Scientist: The target is a gamma-glutamylcyclotransferase AIG2-like domain-containing protein, with this sequence: MNRLFVYGTLRPNQENAHILEGIGGTWQKGYVNGVVHILDWGPDKGLPAIVLDQAAPKVEGYFFSTEKLTEHWSSLDEFEGMQYQRVKVQVELESGERTDAWIYEMKAA

The starting minibinder is: MSEDERELEQLADMSPEEARALLRRVLRQVKAGRPYDPAIVKEMLRAARKRGGFDASEFAELIRLVEQ

This is the structural model for those sequences.
Amino acid sequence: MNRLFVYGTLRPNQENAHILEGIGGTWQKGYVNGVVHILDWGPDKGLPAIVLDQAAPKVEGYFFSTEKLTEHWSSLDEFEGMQYQRVKVQVELESGERTDAWIYEMKAA
Amino acid sequence: MSEDERELEQLADMSPEEARALLRRVLRQVKAGRPYDPAIVKEMLRAARKRGGFDASEFAELIRLVEQ
Repeated sequence: MNRLFVYGTLRPNQENAHILEGIGGTWQKGYVNGVVHILDWGPDKGLPAIVLDQAAPKVEGYFFSTEKLTEHWSSLDEFEGMQYQRVKVQVELESGERTDAWIYEMKAA
Repeated sequence: MSEDERELEQLADMSPEEARALLRRVLRQVKAGRPYDPAIVKEMLRAARKRGGFDASEFAELIRLVEQ
């Protein structure tokens, strides 16, 4: 599955936008259900980390898609670090279409 | 606690500019013979990159040292 939903620094025009821009792909606005926390511990303290919850409100972000993601998952996992885990999520696109993607969710300590 | 471990803990409270200054100081000290844990310094680099504020080429030598 060559789709990633981003809600923090990897988004367009954010601190790490250059990482996905360097891979190249297509972008669409979208939503997932969850609660975004600000990490209060560890080396990524201060950064956003979502806890997915179908009962929670929508969190706006961006759906990124390219076949090239297959070659980059290990480097993206390394970049995100030990405080995040990559899991599957259902994304609601702005069109109303629902589709699956990977997301970096907060990892329990 | 080692100096590396202390520096990694402090990095989360730094601005991007402060984190870059820390990484430059770490590189100078390592080249001068300071003992270091490559895994901890690699984590400093990762965390600093994630916060933004430096060009990876600026720290190419430090990256090379921790990946050997």

Colleague: All structures and binding effects here are computed rather than measured, so they may be mistaken.

Scientist: The first trial is K50M in the binder. What happens?

Colleague: It is a large predicted loss. K50, on helix 3, forms salt bridges with the target's D44 and E80, hydrogen-bonds to the backbone of E80, and rests against L47 and F79. Methionine keeps a long nonpolar chain but has no charge, and the model cannot place the variant reliably. I infer that this acidic site needs the charged tip.

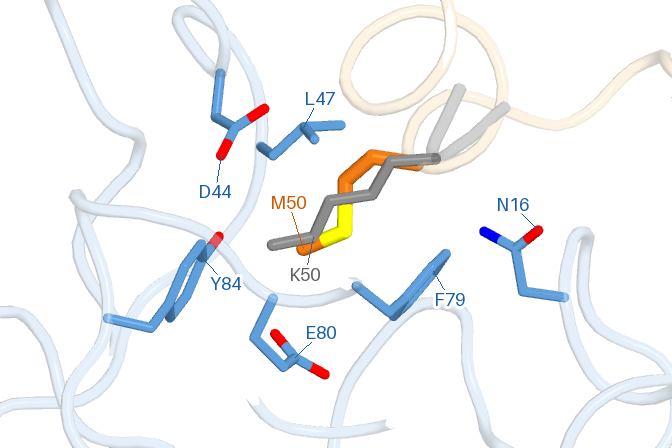
The binder's K50M swap, with the old side chain in gray, the new one in orange, and target residues N16, D44, L47, F79, E80 and Y84 in blue. Dashes in these pictures mark polar contacts in a single prediction; only those that persist from model to model count as bonds in the text.

Scientist: What about E43V, on the same helix?

Colleague: Predicted affinity is much lower. The binder's E43 lies against the target's P43, and with valine there is no dependable docking. Valine might seem a natural partner for a proline ring, so that contact alone doesn't explain the result.

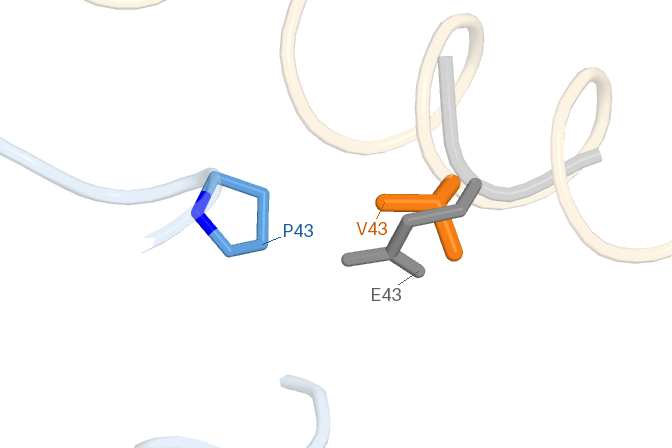
The E43V swap beside the target's P43.

Scientist: And D13I+E43S?

Colleague: That pair comes out far behind in the prediction. Isoleucine cannot make the salt bridge from D13, on binder helix 1, to the target's K45, and serine offers less surface to the target's P43. The binding mode becomes uncertain, and either swap could be responsible.

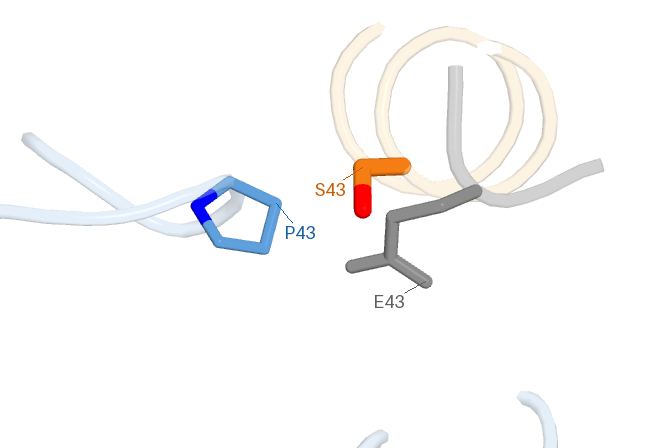
The E43S swap beside the target's P43.

Scientist: How does E43V+R46M do?

Colleague: It is far less likely to bind, by the model. The binder's R46, on helix 3, pairs with the target's D44 and hydrogen-bonds to the backbone of F79 and E80. Methionine can do neither. Still, E43V is a large predicted loss alone, so this doesn't measure the cost of R46M.

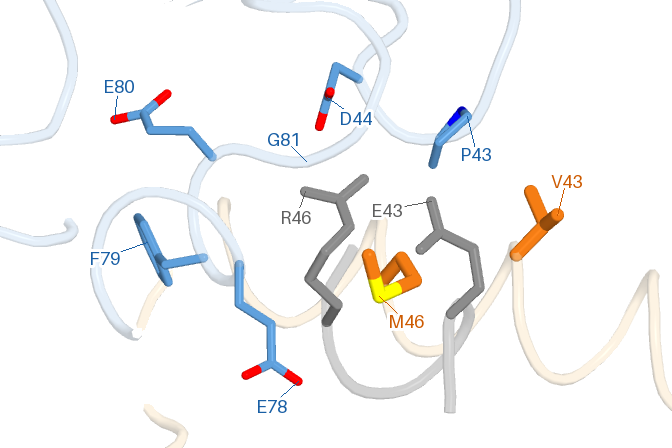
R46M and E43V with target residues P43, D44, E78, F79, E80 and G81.

Scientist: What does K50R+R51I give?

Colleague: It is predicted to bind much more weakly. The binder's R51 hydrogen-bonds to the target backbone at P43 and K45, which an isoleucine side chain cannot do. Arginine keeps the charge at 50, though its broad, flat tip may not fit where lysine does. No trustworthy complex emerges to separate these possibilities.

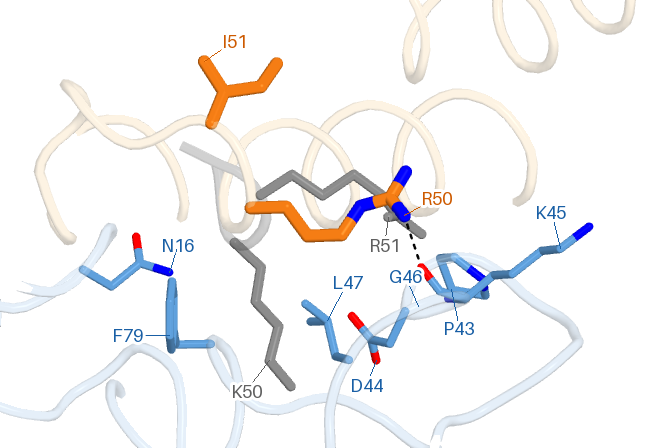
K50R and R51I with target residues N16, P43, D44, K45, G46, L47 and F79.

Scientist: The next trial is K42H+R46T+K50S+R51Q, all on helix 3.

Colleague: The predicted loss is large. The binder's K42 forms a salt bridge with the target's E78, adding to those from R46 and K50. The replacements are polar but shorter and largely uncharged, so they probably lose both reach and attraction to the acidic surface.

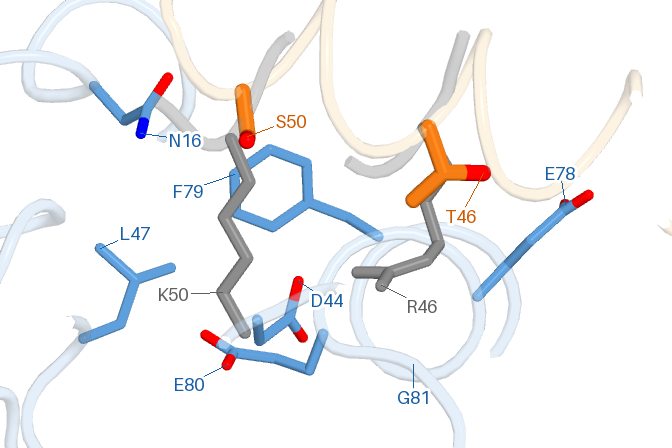
K50S and R46T, laid onto the earlier design's pose, with target residues N16, D44, L47, E78, F79, E80 and G81.

Scientist: What about aromatic side chains, with E43F+R46F?

Colleague: This falls far behind in the prediction. Rings could in principle lie against the target's P43 and F79, but the model settles on no clear arrangement. Phenylalanine cannot replace the salt bridge and hydrogen bonds of the binder's R46, though either swap may contribute.

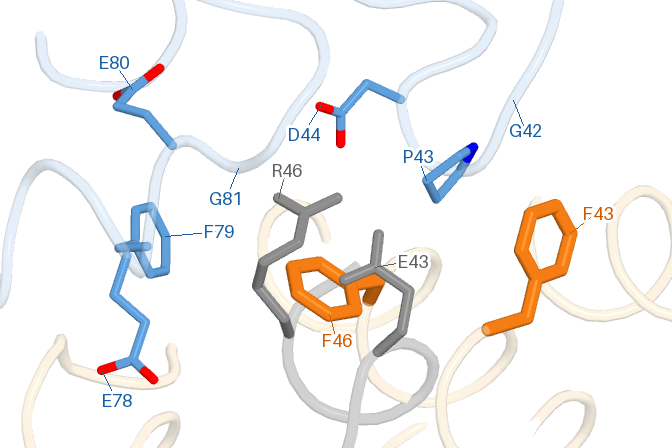
R46F and E43F with target residues G42, P43, D44, E78, F79, E80 and G81.

Scientist: And K50N alone?

Colleague: Predicted affinity is far lower, so the starting sequence remains the working design. Asparagine can hydrogen-bond, but it is short and neutral. Together with K50M, this suggests that neither polarity nor length alone satisfies the target's D44 and E80.

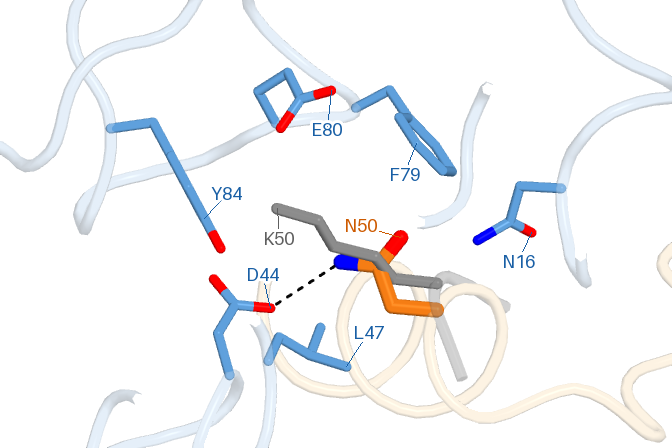
K50N with target residues N16, D44, L47, F79, E80 and Y84.

Scientist: What does A56D do, on helix 4?

Colleague: It brings a predicted gain and joins the working design. The binder's A56 has no lasting contact with the target, whereas aspartate hydrogen-bonds to the target's H18. A carboxylate is a good acceptor for histidine, so this plausibly adds an anchor outside helix 3. Elsewhere, the binder's K50 and R51 settle against the target's D44, while K42 loses its salt bridge to the target's E78 and R46 its packing against F79.

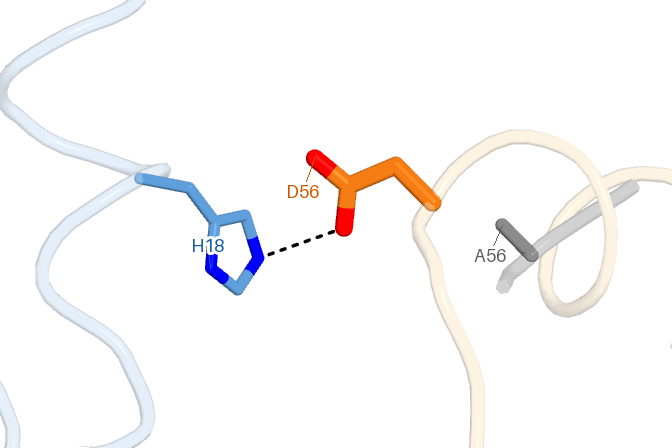
The A56D swap beside the target's H18.

Scientist: With D56 in place, how does A12Q+R46M fare?

Colleague: By the model, it is much less likely to bind. A12, on binder helix 1, sits against the target's K45, where glutamine may be too bulky. R46M again removes a charged partner for the target's D44. The variant has no reliable placement, and the two effects can't be separated.

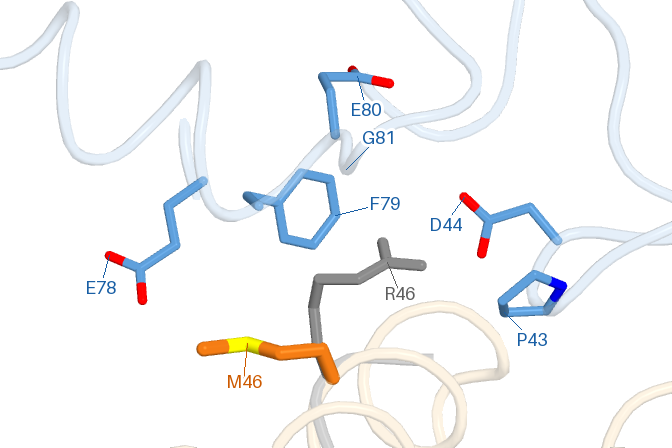
R46M, laid onto the earlier design's pose, with target residues P43, D44, E78, F79, E80 and G81.

Scientist: And R49T+K50E?

Colleague: That is predicted to bind far more weakly. Glutamate at 50 would put a negative charge by the target's D44 and E80, probably turning attraction into repulsion. Threonine also shortens the binder's residue 49, whose arginine leans on the target's F79 in the working design.

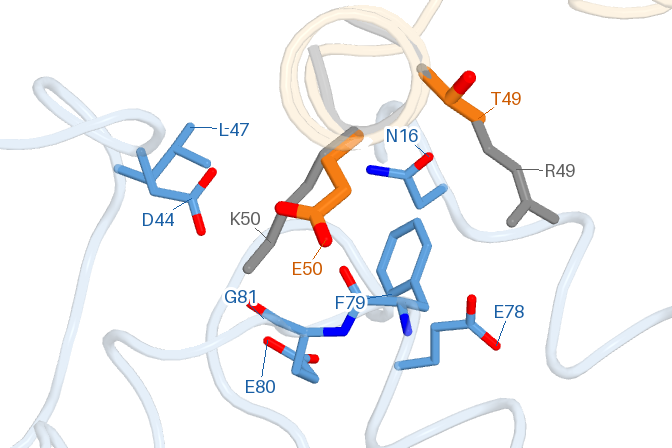
K50E and R49T, laid onto the earlier design's pose, with target residues N16, D44, L47, E78, F79, E80 and G81.

Scientist: What about A47N+R49F, both on helix 3?

Colleague: It comes out a long way behind in the prediction. The binder's A47 fits against the target's P43, and a larger, polar asparagine may crowd that spot. Phenylalanine at 49 could in principle suit the target's F79, but without a dependable complex I can't tell whether it does.

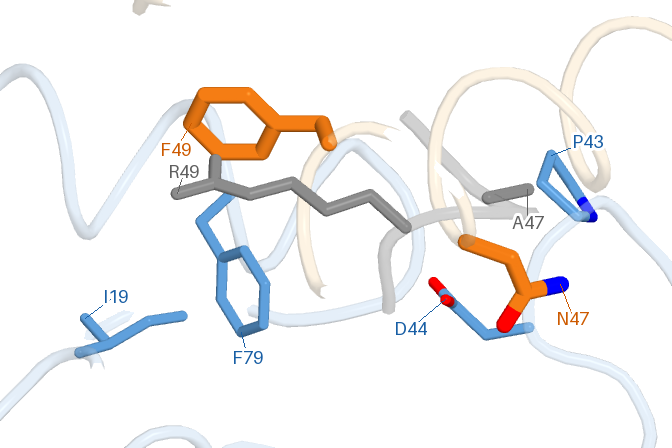
R49F and A47N with target residues I19, P43, D44 and F79.

Scientist: Next is A21V+L27M+A32G+R51K.

Colleague: Predicted affinity is higher, and all four swaps enter the working design. Positions 21, 27 and 32 are on binder helix 2 and make no persistent target contact before or after. R51K gives up hydrogen bonds to the backbone of the target's P43 and K45, as well as packing against D44. The contacts don't explain the gain, but they show that those R51 interactions are dispensable in this combination.

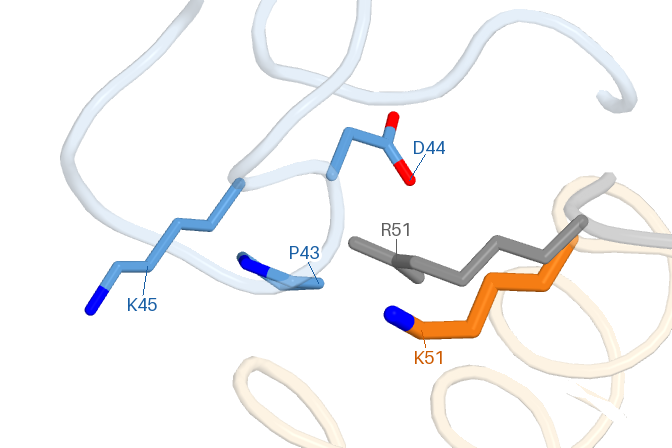
R51K with target residues P43, D44 and K45.

Scientist: How about V30I+L45G?

Colleague: This pair is predicted to bind more tightly, and both swaps are carried forward. Neither binder position, 30 on helix 2 or 45 on helix 3, engages the target steadily with its old or new side chain. The helices may fit together differently, but that is a guess, especially as glycine usually destabilizes a helix.

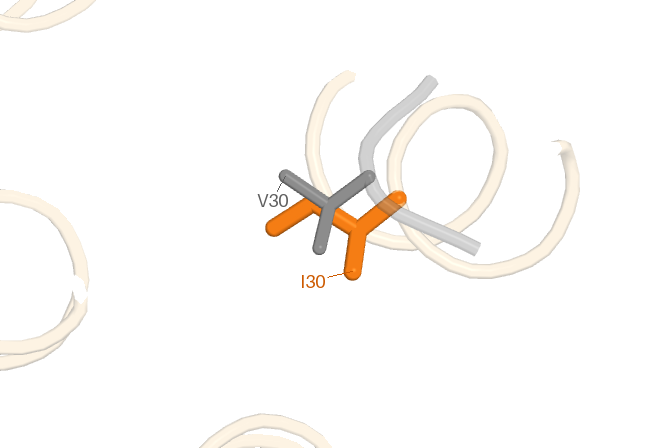
The binder's V30I swap, with no target residue near enough to draw.

Scientist: And V21A+F54L?

Colleague: The prediction is about level, so the working design keeps V21 and F54. One swap restores alanine on helix 2, and the other exchanges hydrophobic residues in a binder loop. Neither position holds a target contact before or after, which fits the lack of change.

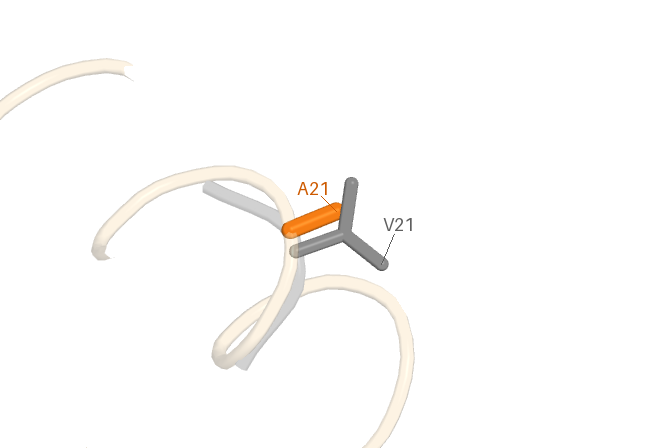
The binder's V21A swap, with no target residue near enough to draw.

Scientist: What does K50Y do on this background?

Colleague: It gives a large predicted loss. The binder's K50 still bridges the target's D44 and E80 in the working design, and with tyrosine the docking becomes uncertain. A ring and a hydroxyl offer packing and hydrogen bonding, but tyrosine, like methionine and asparagine, lacks the positive charge this site appears to need.

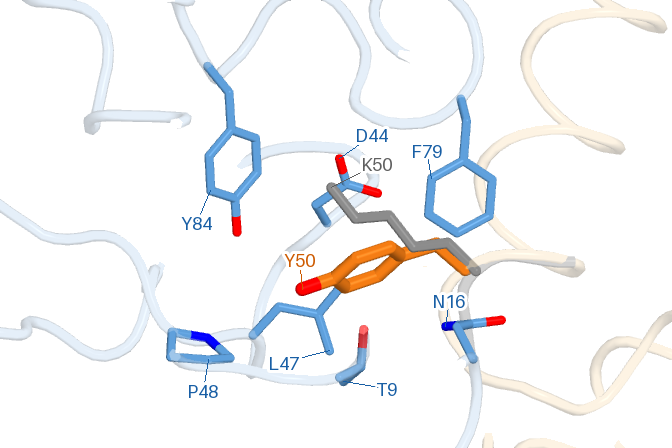
K50Y, laid onto the earlier design's pose, with target residues T9, N16, D44, L47, P48, F79 and Y84.

Scientist: What about L8V+A47E+R49I+D56N?

Colleague: The model makes that far less likely to bind. The binder's L8, on helix 1, and A47 both touch the target's P43, while R49 meets its F79 and D56 its H18. Glutamate at 47 would add bulk and negative charge near the target's D44, and asparagine might hold H18 less well. With all four changed, no single swap can take the blame.

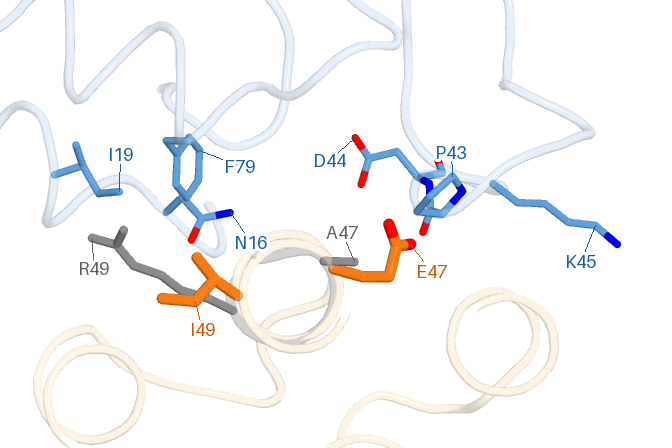
R49I and A47E, laid onto the earlier design's pose, with target residues N16, I19, P43, D44, K45 and F79.

Scientist: E43V comes up again, now on the current working design. How does it compare?

Colleague: It comes out behind in the prediction, though less severely than before. This time the complex holds together, and valine lies against the target's P43 as glutamate does. Keeping that contact is evidently not enough. Glutamate may contribute through its length, its charge or its greater ease in a helix, but the contacts don't say which.

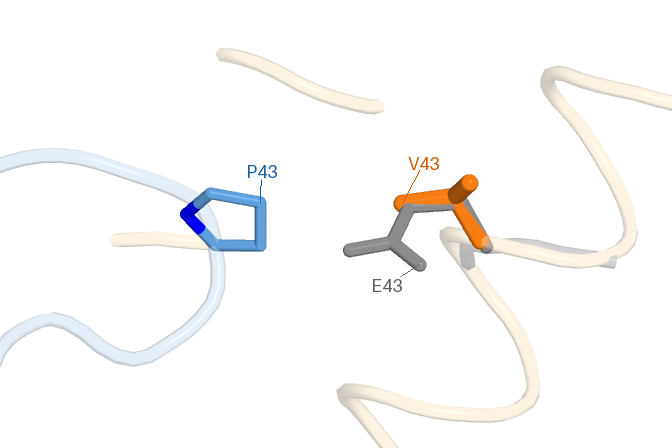
The E43V swap next to the target's P43.

Scientist: And R46L+D56T?

Colleague: Predicted affinity is much lower. Leucine cannot reproduce the salt bridge from the binder's R46 to the target's D44, or its hydrogen bonds to the backbone of F79 and E80. Threonine at 56 may not reach the target's H18. Both are plausible causes, and the model offers no firm structure to judge them by.

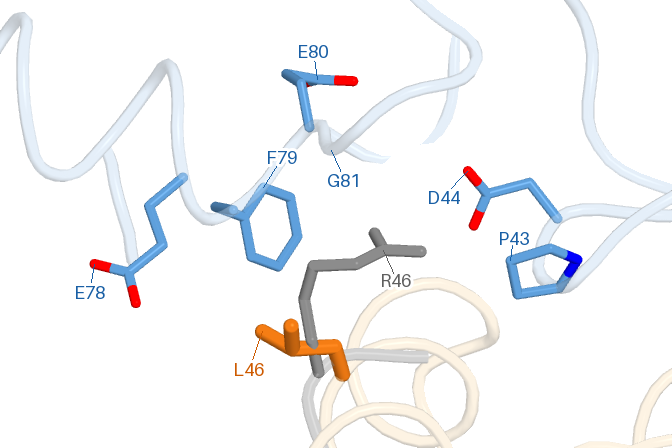
R46L with target residues P43, D44, E78, F79, E80 and G81.

Scientist: Which design is best overall?

Colleague: The one carrying A21V+L27M+V30I+A32G+L45G+R51K+A56D. It comes out far ahead of the start in the prediction, and its interface is modelled with confidence. Its sequence is: MSEDERELEQLADMSPEEARVLLRRVMRQIKGGRPYDPAIVKEMGRAARKKGGFDDSEFAELIRLVEQ

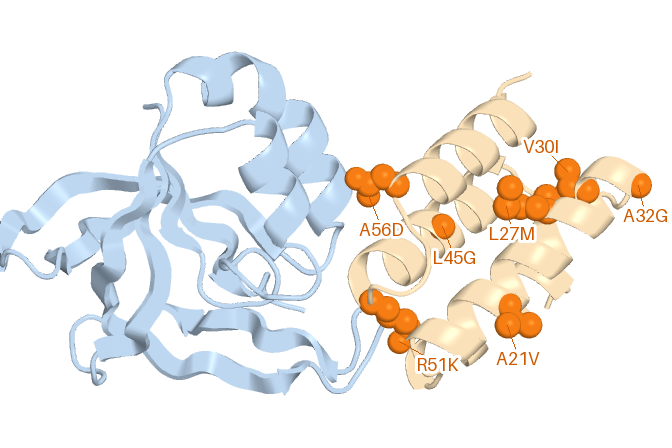
The whole final complex, with the target in pale blue, the binder in pale orange, and side chains that differ from the start as orange spheres.

Scientist: So what does this target want from a binder?

Colleague: The predictions favor long, positively charged side chains on helix 3, facing the target's D44 and E80. Lysine at binder position 50 has the clearest support, since every lone replacement is a large predicted loss. Arginine at 46 supplies a salt bridge and hydrogen bonds to the target backbone, although it is only ever changed alongside other residues. Aspartate at 56, reaching the target's H18, is the one predicted gain traceable to a single swap.

Around these, the favored binder sets L8, E43 and a small A47 against the target's P43, A12 and an acidic D13 against its K45, and R49 against its F79. Positions without steady target contacts can matter too, for reasons the contacts leave open.

The predictions argue against neutral or acidic residues at 50 and against valine at 43. More tentatively, because the evidence comes from combined swaps, they disfavor removing the charge at 46 or putting a larger polar residue at 47.